Review of antibody designs against a glutaredoxin

A tyrosine next to a glycine, between the two cysteines of the redox motif, is the landmark of this site on glutaredoxin from a Cryomorphaceae bacterium. The binder is an antibody Fv. Its residues are marked HC (heavy chain) or LC (light chain) and numbered sequentially along each chain; unmarked residues are the target's. All structures and outcomes here come from computation, and no affinity has been measured.

Target: MEVIVYSKPACGYCVMAKNLLNSKGIEFEEKYLDNPTAIKEFIAENPTKRTMPQIWIDGEHVGGYKELKAKLS

Starting design: VH: QVQLVQSGAEVKKPGSSVKVSCKASGYTFTNNFMNWVRQAPGQGLEWIGQIFPLYGNTNYNAKFQGRVTITVDKSTTTAYMELSSLRSEDTAVYFCAGTDGLDNPGLFFYWGQGTTVTVSS VL: DIQMTQSPSSLSASVGDRVTITCKASQDILDDLAWYQQKPGKAPKFLIYYADSLAWGVPDRFSGSGSGTDFTLTISSLQPEDFATYFCQQTFMPPWTFGQGTKLEIK

Here is the predicted structure of the unmutated complex.
């Protein structure tokens, strides 16, 4: 299982998503968007994905925290 | 109705510590960030730090790193801010400020009444 | 850290005037800007988020505009109760930083 989590600073749902993954023993790669350029580049490649977190599992877009929680339940 | 009620005014000597409390009611305490902001006399607003009460993780302004500790008691829905090694420059009104949900962590919807901390020799 | 600079530091205006307060960010913050009103002895009151969205209950004589680095707060017809200090704040990333404030005095 390959999990990628896009996140940003001071993001409550990002914290909840990472904690959910950790509680299930699921390793993930975090892509931390901590500056305006990184955020703009993400939006340019993902124009409909404006909120954080944004999560992929094995190359498939899952969505944010609520979608992740539903998928892992 | 959301209310943030802070502890009373404090007079402190340089080198001591102060701990201010902020009791929250009227919303889900663990679904919002709690922030601390201060205002020195005649001055602007300065963010000190924030806590996410659900997990207790904090984020501090580097200016206060090493001197500030923000904590919560979830059972009493109360946040605390402790500032150590006080100096006269720490004389200010200290506010707690809450967000409205988790989407806007820097957006301070709700404010406590403020706690005056006076540091004098 | 993102620095926020307001201008003017103070201004005087009459009831009914249109007033404009400006706020400049030291770097691009998209539209992640809030405005607060603070009366003497009181906590700040939340007015505007995302540069131009009014908080619930704020009179529509208040408006905000701008994006990137340059932002404005406008009061279209100044009322006596609008005497206050106004602060901008970037909501883009921590540390959360405020402008130095603009004191609005009624002539």
């Amino acid at each position: 299982m390959e999990v990628i989590v896009y996140s940003k600073p001071a993001c409550g749902y990002c914290v909840m998503a990472k904690n959910l993954l950790n509680s299930k023993g699921i390793e993930f790669e975090e892509k931390y968007l901590d500056n305006p350029t990184a955020i703009k580049e993400f939006i340019a490649e993902n124009p409909t994905k404006r909120t954080m977190p944004q999560i992929w599992i094995d190359g498939e877009h899952v969505g944010g925290y609520k979608e992740l929680k539903a998928k892992l339940s | 109705q959301v209310q943030l009620v802070q502890s009373g005014a404090e007079v402190k000597k340089p080198g001591s510590s102060v701990k201010v409390s902020c009791k929250a009611s009227g919303y889900t305490f663990t679904n919002n960030f709690m922030n601390w902001v201060r205002q020195a006399p005649g001055q602007g607003l300065e963010w000190i730090g924030q806590i996410f009460p659900l997990y207790g993780n904090t984020n501090y302004n580097a200016k206060f790193q090493g001197r500030v500790t923000i904590t919560v008691d979830k059972s009493t829905t109360t946040a605390y801010m402790e500032l150590s090694s006080l100096r006269s420059e720490d004389t200010a009104v200290y506010f707690c400020a809450g967000t409205d949900g988790l989407d806007n962590p820097g957006l301070f919807f709700y404010w406590g009444q403020g706690t005056t901390v006076t540091v004098s020799s | 850290d993102i620095q926020m600079t307001q201008s003017p530091s103070s201004l005087s205006a009459s009831v009914g005037d249109r007033v404009t307060i400006t706020c400049k960010a030291s770097q691009d913050i998209l539209d992640d800007l809030a405005w607060y009103q603070q009366k003497p002895g009181k906590a700040p009151k939340f007015l505007i988020y995302y540069a131009d969205s009014l908080a619930w209950g704020v009179p529509d004589r208040f408006s905000g505009s701008g994006s990137g680095t340059d932002f404005t707060l406008t009061i279209s017809s100044l009322q006596p109760e609008d005497f206050a200090t106004y602060f901008c704040q970037q909501t883009f990333m921590p540390p959360w930083t405020f402008g130095q404030g603009t004191k609005l005095e009624i002539k």

The starting design, the first lead, sets its HC mainly against the helix running from Gly12 to Asn19. Its LC covers the Pro9 and Asp34 loops and the helix bearing Pro36, Ile39 and Lys40.

Looking at HC Phe33Gln with LC Leu30Asp, the predicted binding verdict is strongly unfavorable. In the current lead, HC Phe33 in CDR-H1 rests on Gly12, and LC Leu30 in CDR-L1 lies against Lys40. The candidate has no reliable pose. Making both hydrophobic contacts polar may cost more than an aspartate near the lysine can repay.

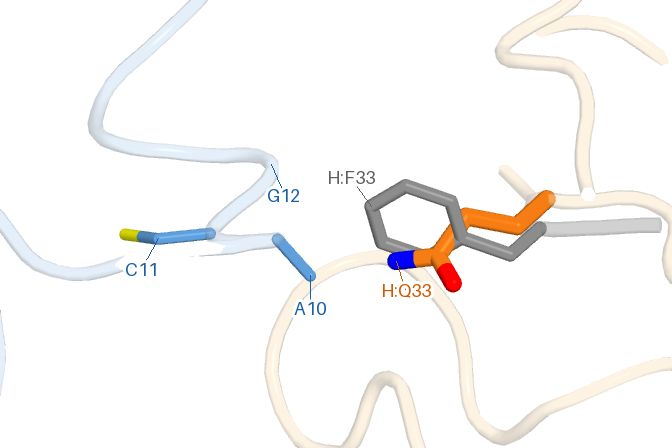
HC Phe33Gln, laid onto the earlier design's pose near Ala10, Cys11 and Gly12, with the old side chain gray, the new one orange and the target blue. Dashes in these pictures mark polar contacts in a single prediction; the description keeps to bonds found in a majority of the models.

The candidate with HC Phe33Tyr and HC Phe52Leu, set against the current lead, is predicted to bind far more weakly. It cannot be placed with confidence. Both original rings cover Gly12, and HC Phe52 in CDR-H2 also reaches Val15 and Met16. Glycine leaves the helix backbone exposed to flat rings, so altering both plausibly spoils the fit.

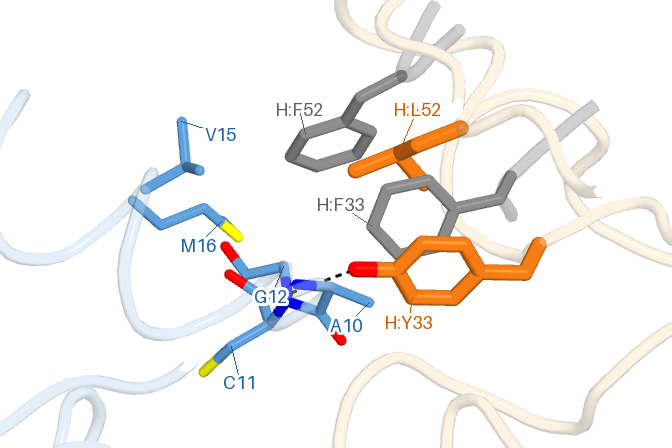
HC Phe33Tyr and HC Phe52Leu with Ala10, Cys11, Gly12, Val15 and Met16.

The expected effect on affinity of HC Phe33Tyr with LC Leu30Phe is severely detrimental. Again no dependable pose emerges, so the fate of the Gly12 and Lys40 contacts is unknown. Every candidate so far alters HC Phe33, which casts suspicion on that position without isolating it. The starting design remains the current lead.

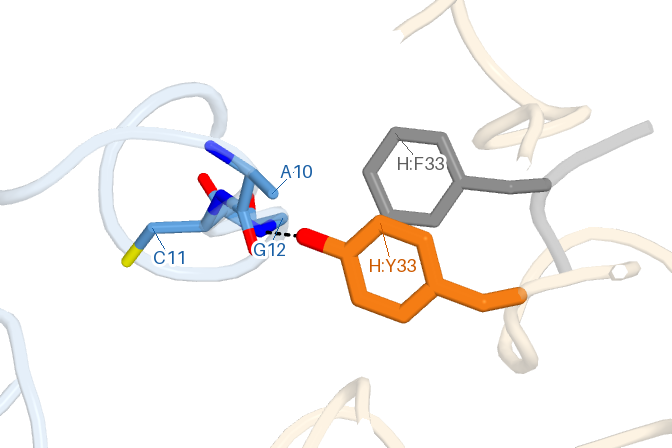
HC Phe33Tyr beside Ala10, Cys11 and Gly12.

For LC Phe92Leu with LC Met93Phe, both in CDR-L3, the computed verdict on binding is strongly favorable. LC Leu92 only grazes Pro36 and Ile39, which the old ring covered. But where the methionine met Asp34 and Asn35, LC Phe93 also reaches Pro9, Pro36 and Ile39. Moving the ring along one position seems to let it bridge both loops and the helix. Lys40 trades its salt bridge with LC Asp28 for hydrogen bonds to that residue's backbone and to LC Gln27. This candidate becomes the current lead.

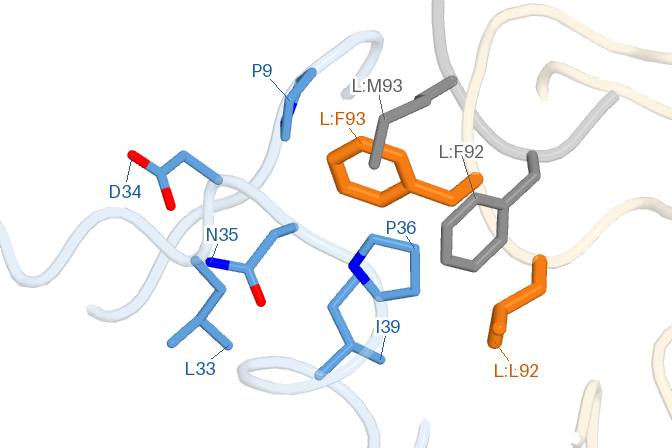
LC Phe92Leu and LC Met93Phe among Pro9, Asp34, Asn35, Pro36 and Ile39.

The HC Phe52Leu and HC Asp103Glu candidate is modelled as a weaker binder than the current lead. The leucine touches Val15 but gives up the ring's contacts with Gly12 and Met16, and HC Leu54 loses Met16 too. In CDR-H3, HC Glu103 brushes Tyr13, as the aspartate did, and also Thr51. Thinner coverage of the helix is the likelier cost, and neither swap is kept.

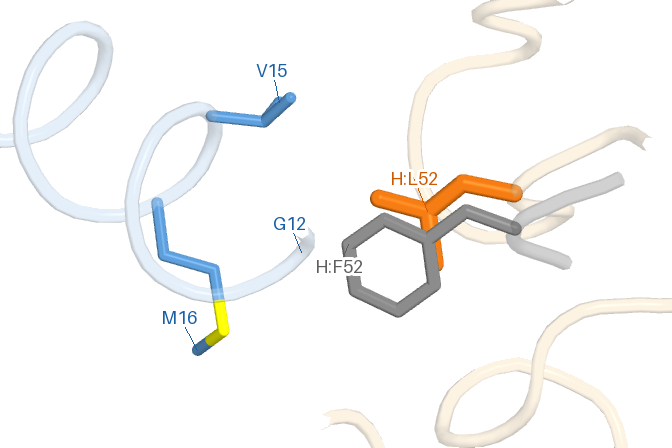
HC Phe52Leu facing Gly12, Val15 and Met16.

The predicted effect of HC Tyr55Phe with HC Asp103Asn is a large loss of affinity. Without its hydroxyl, the CDR-H2 ring keeps Val15 and Asn19 but leaves Met16. HC Asn103 sits more closely on Tyr13, and HC Phe52 picks up Val15. These modest shifts do not explain so large a drop, and the pair is discarded.

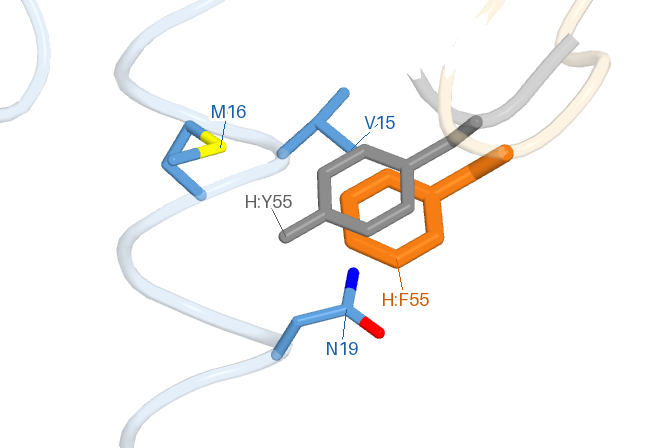
HC Tyr55Phe alongside Val15, Met16 and Asn19.

With HC Tyr55Gln and LC Asp28Leu, the binding prediction is strongly unfavorable. The glutamine retains only Val15 of the tyrosine's partners, while HC Leu54 loses Met16 and HC Asn57 loses Val15. LC Leu28 preserves the packing and backbone hydrogen bond to Lys40, though without a complementary charge. The helix probably needs a broader side chain at HC 55. The current lead stands.

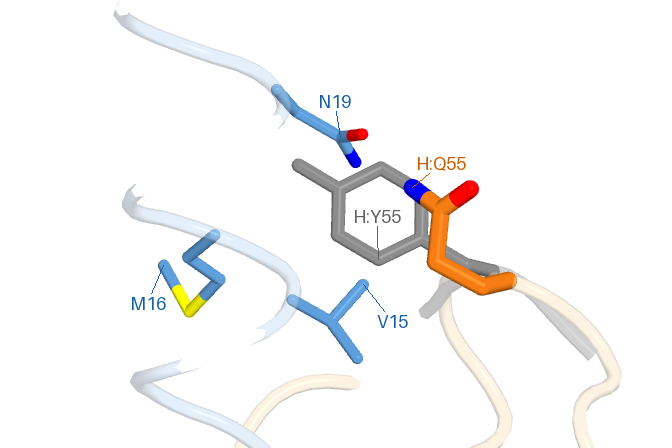
HC Tyr55Gln near Val15, Met16 and Asn19.

Set against the current lead, HC Asp103Glu with HC Pro105Gly is predicted to bind more strongly. The longer glutamate now lies against Tyr13. The proline merely packed on Ala10, whereas glycine, which has a backbone NH, forms a main-chain hydrogen bond with it. HC Leu102 adds backbone bonds to Gly12 and Tyr13, suggesting that a more flexible CDR-H3 settles onto the start of the helix. Some contacts go, including a salt bridge from LC Asp31 to Arg50. Both swaps carry forward as the current lead.

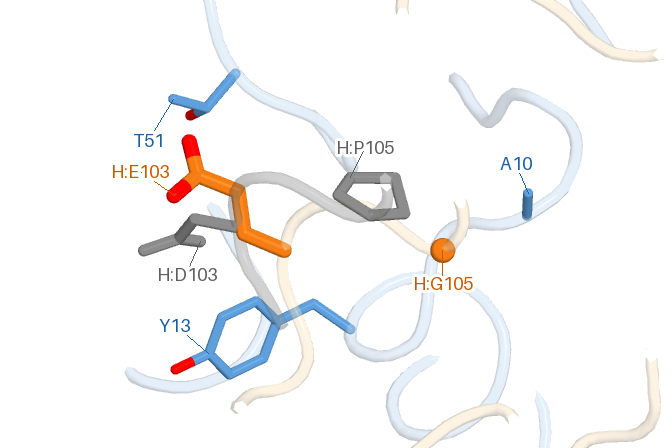
HC Asp103Glu and HC Pro105Gly with Ala10, Tyr13 and Thr51.

The computed effect on affinity of HC Phe33Val with HC Gln50Phe is sharply detrimental. HC Phe33 spans Ala10, Cys11 and Gly12 in the current lead, but valine makes no lasting contact. The new CDR-H2 ring leans on Ala10, which the glutamine only skimmed, yet apparently cannot substitute. HC Leu102 also loses its bond to Tyr13. The Arg50 salt bridge returns without rescuing the candidate.

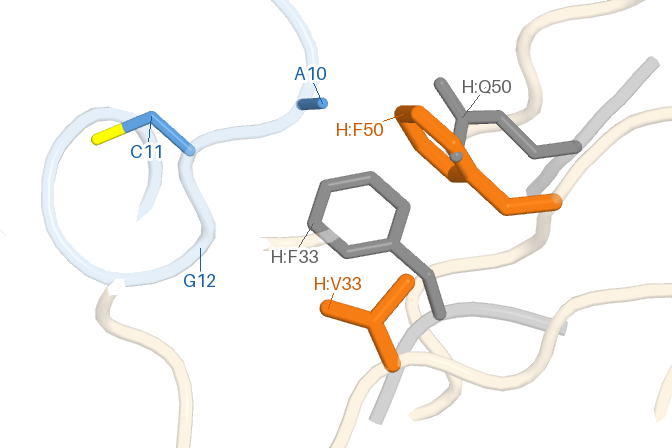
HC Phe33Val and HC Gln50Phe around Ala10, Cys11 and Gly12.

Looking at HC Phe52Tyr with LC Leu30Ile, the modelled binding verdict is heavily unfavorable. The tyrosine keeps Gly12 and Val15, but both it and HC Leu54 lose Met16. LC Ile30 meets Lys40 as the leucine did. Uncovering the hydrophobic methionine is a plausible cost, though either swap could contribute. Neither is retained.

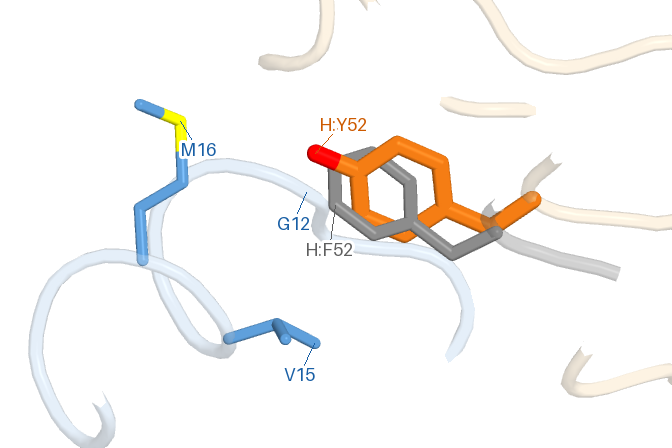
HC Phe52Tyr against Gly12, Val15 and Met16.

The HC Gly105His and LC Phe93Ile candidate is expected to bind far more weakly than the current lead. Histidine touches Lys8, Ala10 and Cys11 and bonds to the Ala10 backbone, but the glycine's main-chain pairing is gone, as is the bond from HC Leu102 to Tyr13. The isoleucine holds only Asn35 and Pro36. Added bulk in CDR-H3 and reduced reach in CDR-L3 may both hurt, and the pair is dropped.

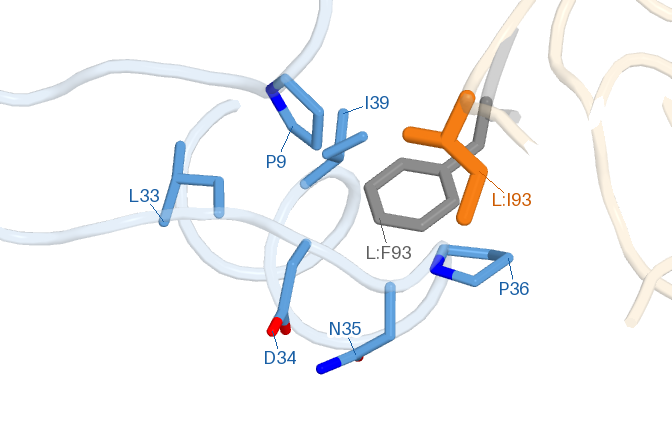
LC Phe93Ile among Pro9, Asp34, Asn35, Pro36 and Ile39.

For HC Leu102Val with LC Leu92Lys, the predicted effect is a steep fall in affinity. No trustworthy pose is found. In the current lead, HC Leu102 combines its backbone bonds with packing on Gly12, Tyr13 and Met16, which a shorter, beta-branched valine might not reproduce. The lysine puts a charge where leucine meets nonpolar Pro36, not far from Lys40. Both leucines stay.

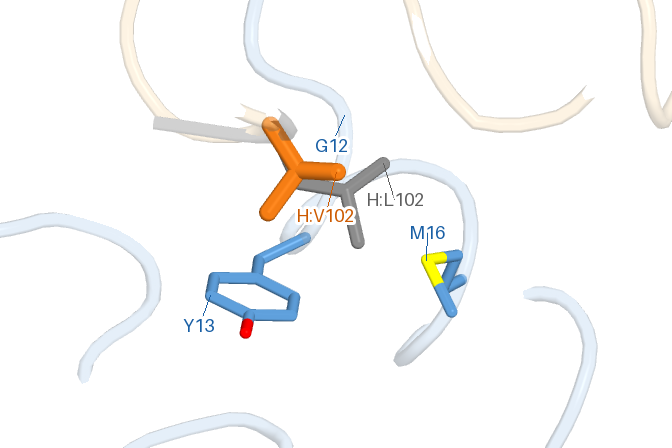
HC Leu102Val beside Gly12, Tyr13 and Met16.

The computed binding verdict on HC Gln50Phe with LC Leu92Ile is unfavorable. The ring again settles on Ala10, while the isoleucine lets go of Pro36. HC Phe52 loses Met16, and HC Leu102 loses its bond to Tyr13. That bond disappears in both candidates carrying HC Phe50, hinting that the ring disturbs CDR-H3. The current lead is unchanged.

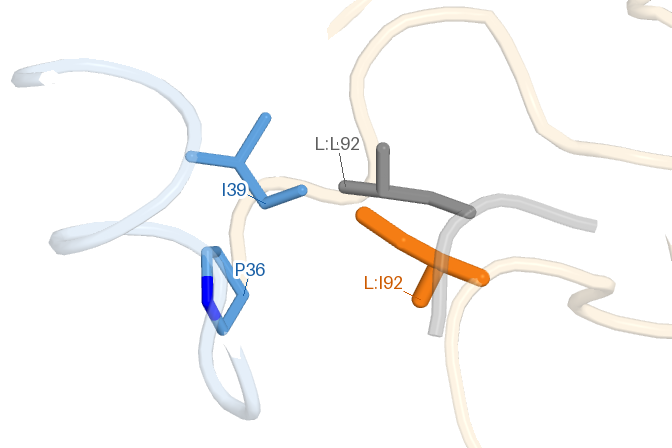
LC Leu92Ile near Pro36 and Ile39.

Compared with the current lead, HC Leu54Asp with LC Phe93Ile is a weaker binder in the model. Aspartate, a poor match for methionine, abandons the CDR-H2 leucine's contact with Met16. The isoleucine reaches only Asp34 and Pro36, again covering less than the ring. Lys40 regains its salt bridge with LC Asp28 but loses its hydrogen bonds to that backbone and LC Gln27. The candidate is set aside.

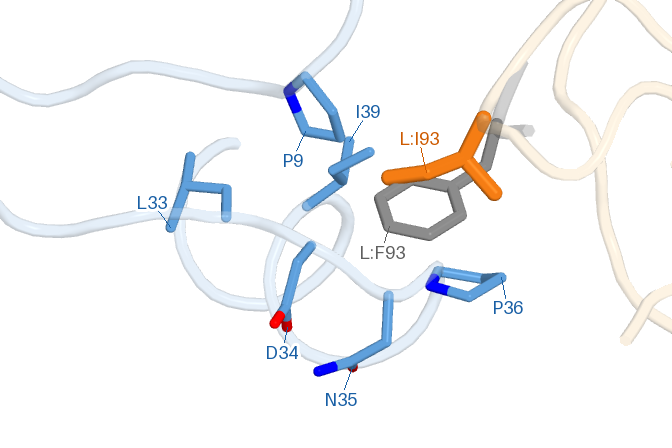
LC Phe93Ile with Pro9, Asp34, Asn35, Pro36 and Ile39.

The expected effect on affinity of LC Phe93Tyr with LC Pro94Ser is strongly detrimental. Both original residues touch Pro9, and the candidate has no convincing pose. The hydroxyl may not fit where the ring nestles, or serine may loosen a loop that proline holds in shape; the pairing cannot distinguish these.

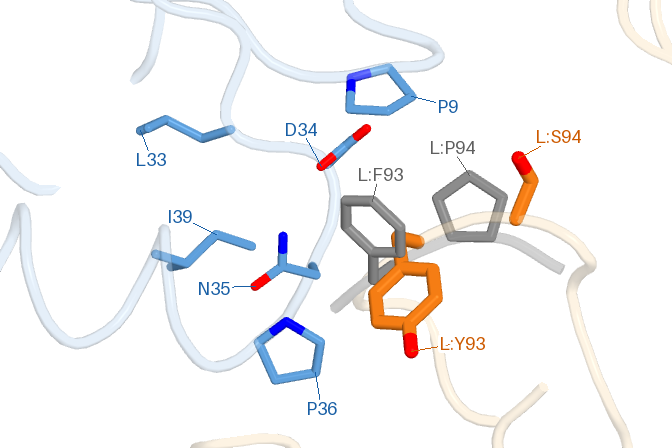
LC Phe93Tyr and LC Pro94Ser near Pro9, Asp34, Asn35, Pro36 and Ile39.

The best design overall carries LC Phe92Leu, LC Met93Phe, HC Asp103Glu and HC Pro105Gly. It has a confidently modelled interface and is predicted to bind far better than the start.

Final design: VH: QVQLVQSGAEVKKPGSSVKVSCKASGYTFTNNFMNWVRQAPGQGLEWIGQIFPLYGNTNYNAKFQGRVTITVDKSTTTAYMELSSLRSEDTAVYFCAGTDGLENGGLFFYWGQGTTVTVSS VL: DIQMTQSPSSLSASVGDRVTITCKASQDILDDLAWYQQKPGKAPKFLIYYADSLAWGVPDRFSGSGSGTDFTLTISSLQPEDFATYFCQQTLFPPWTFGQGTKLEIK

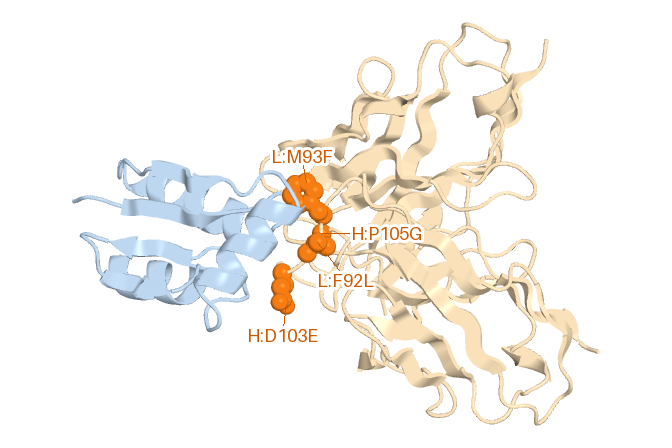
The whole final complex, with the target pale blue, the binder pale orange and the side chains that differ from the start as orange spheres.

Because swaps come in pairs, preferences at single positions remain inferences. The predictions favor broad, mostly hydrophobic coverage from Ala10 to Asn19: phenylalanine at HC 33 and HC 52 over Gly12, leucine at HC 54 on Met16, and tyrosine at HC 55 on Val15 and Asn19. They favor a CDR-H3 that pairs backbone with backbone at Ala10, Gly12 and Tyr13, using leucine at HC 102 and glycine at HC 105, with glutamate at HC 103 against Tyr13. On the LC, they favor phenylalanine at 93 between Pro9 and the Asp34 to Ile39 stretch, flanked by leucine and proline, while LC Gln27, Asp28 and Leu30 attend to Lys40. They argue against shrinking the interface rings or adding hydroxyls to the phenylalanines, putting charge on hydrophobic contacts, crowding Ala10, and pursuing salt bridges at the expense of close packing and backbone hydrogen bonds.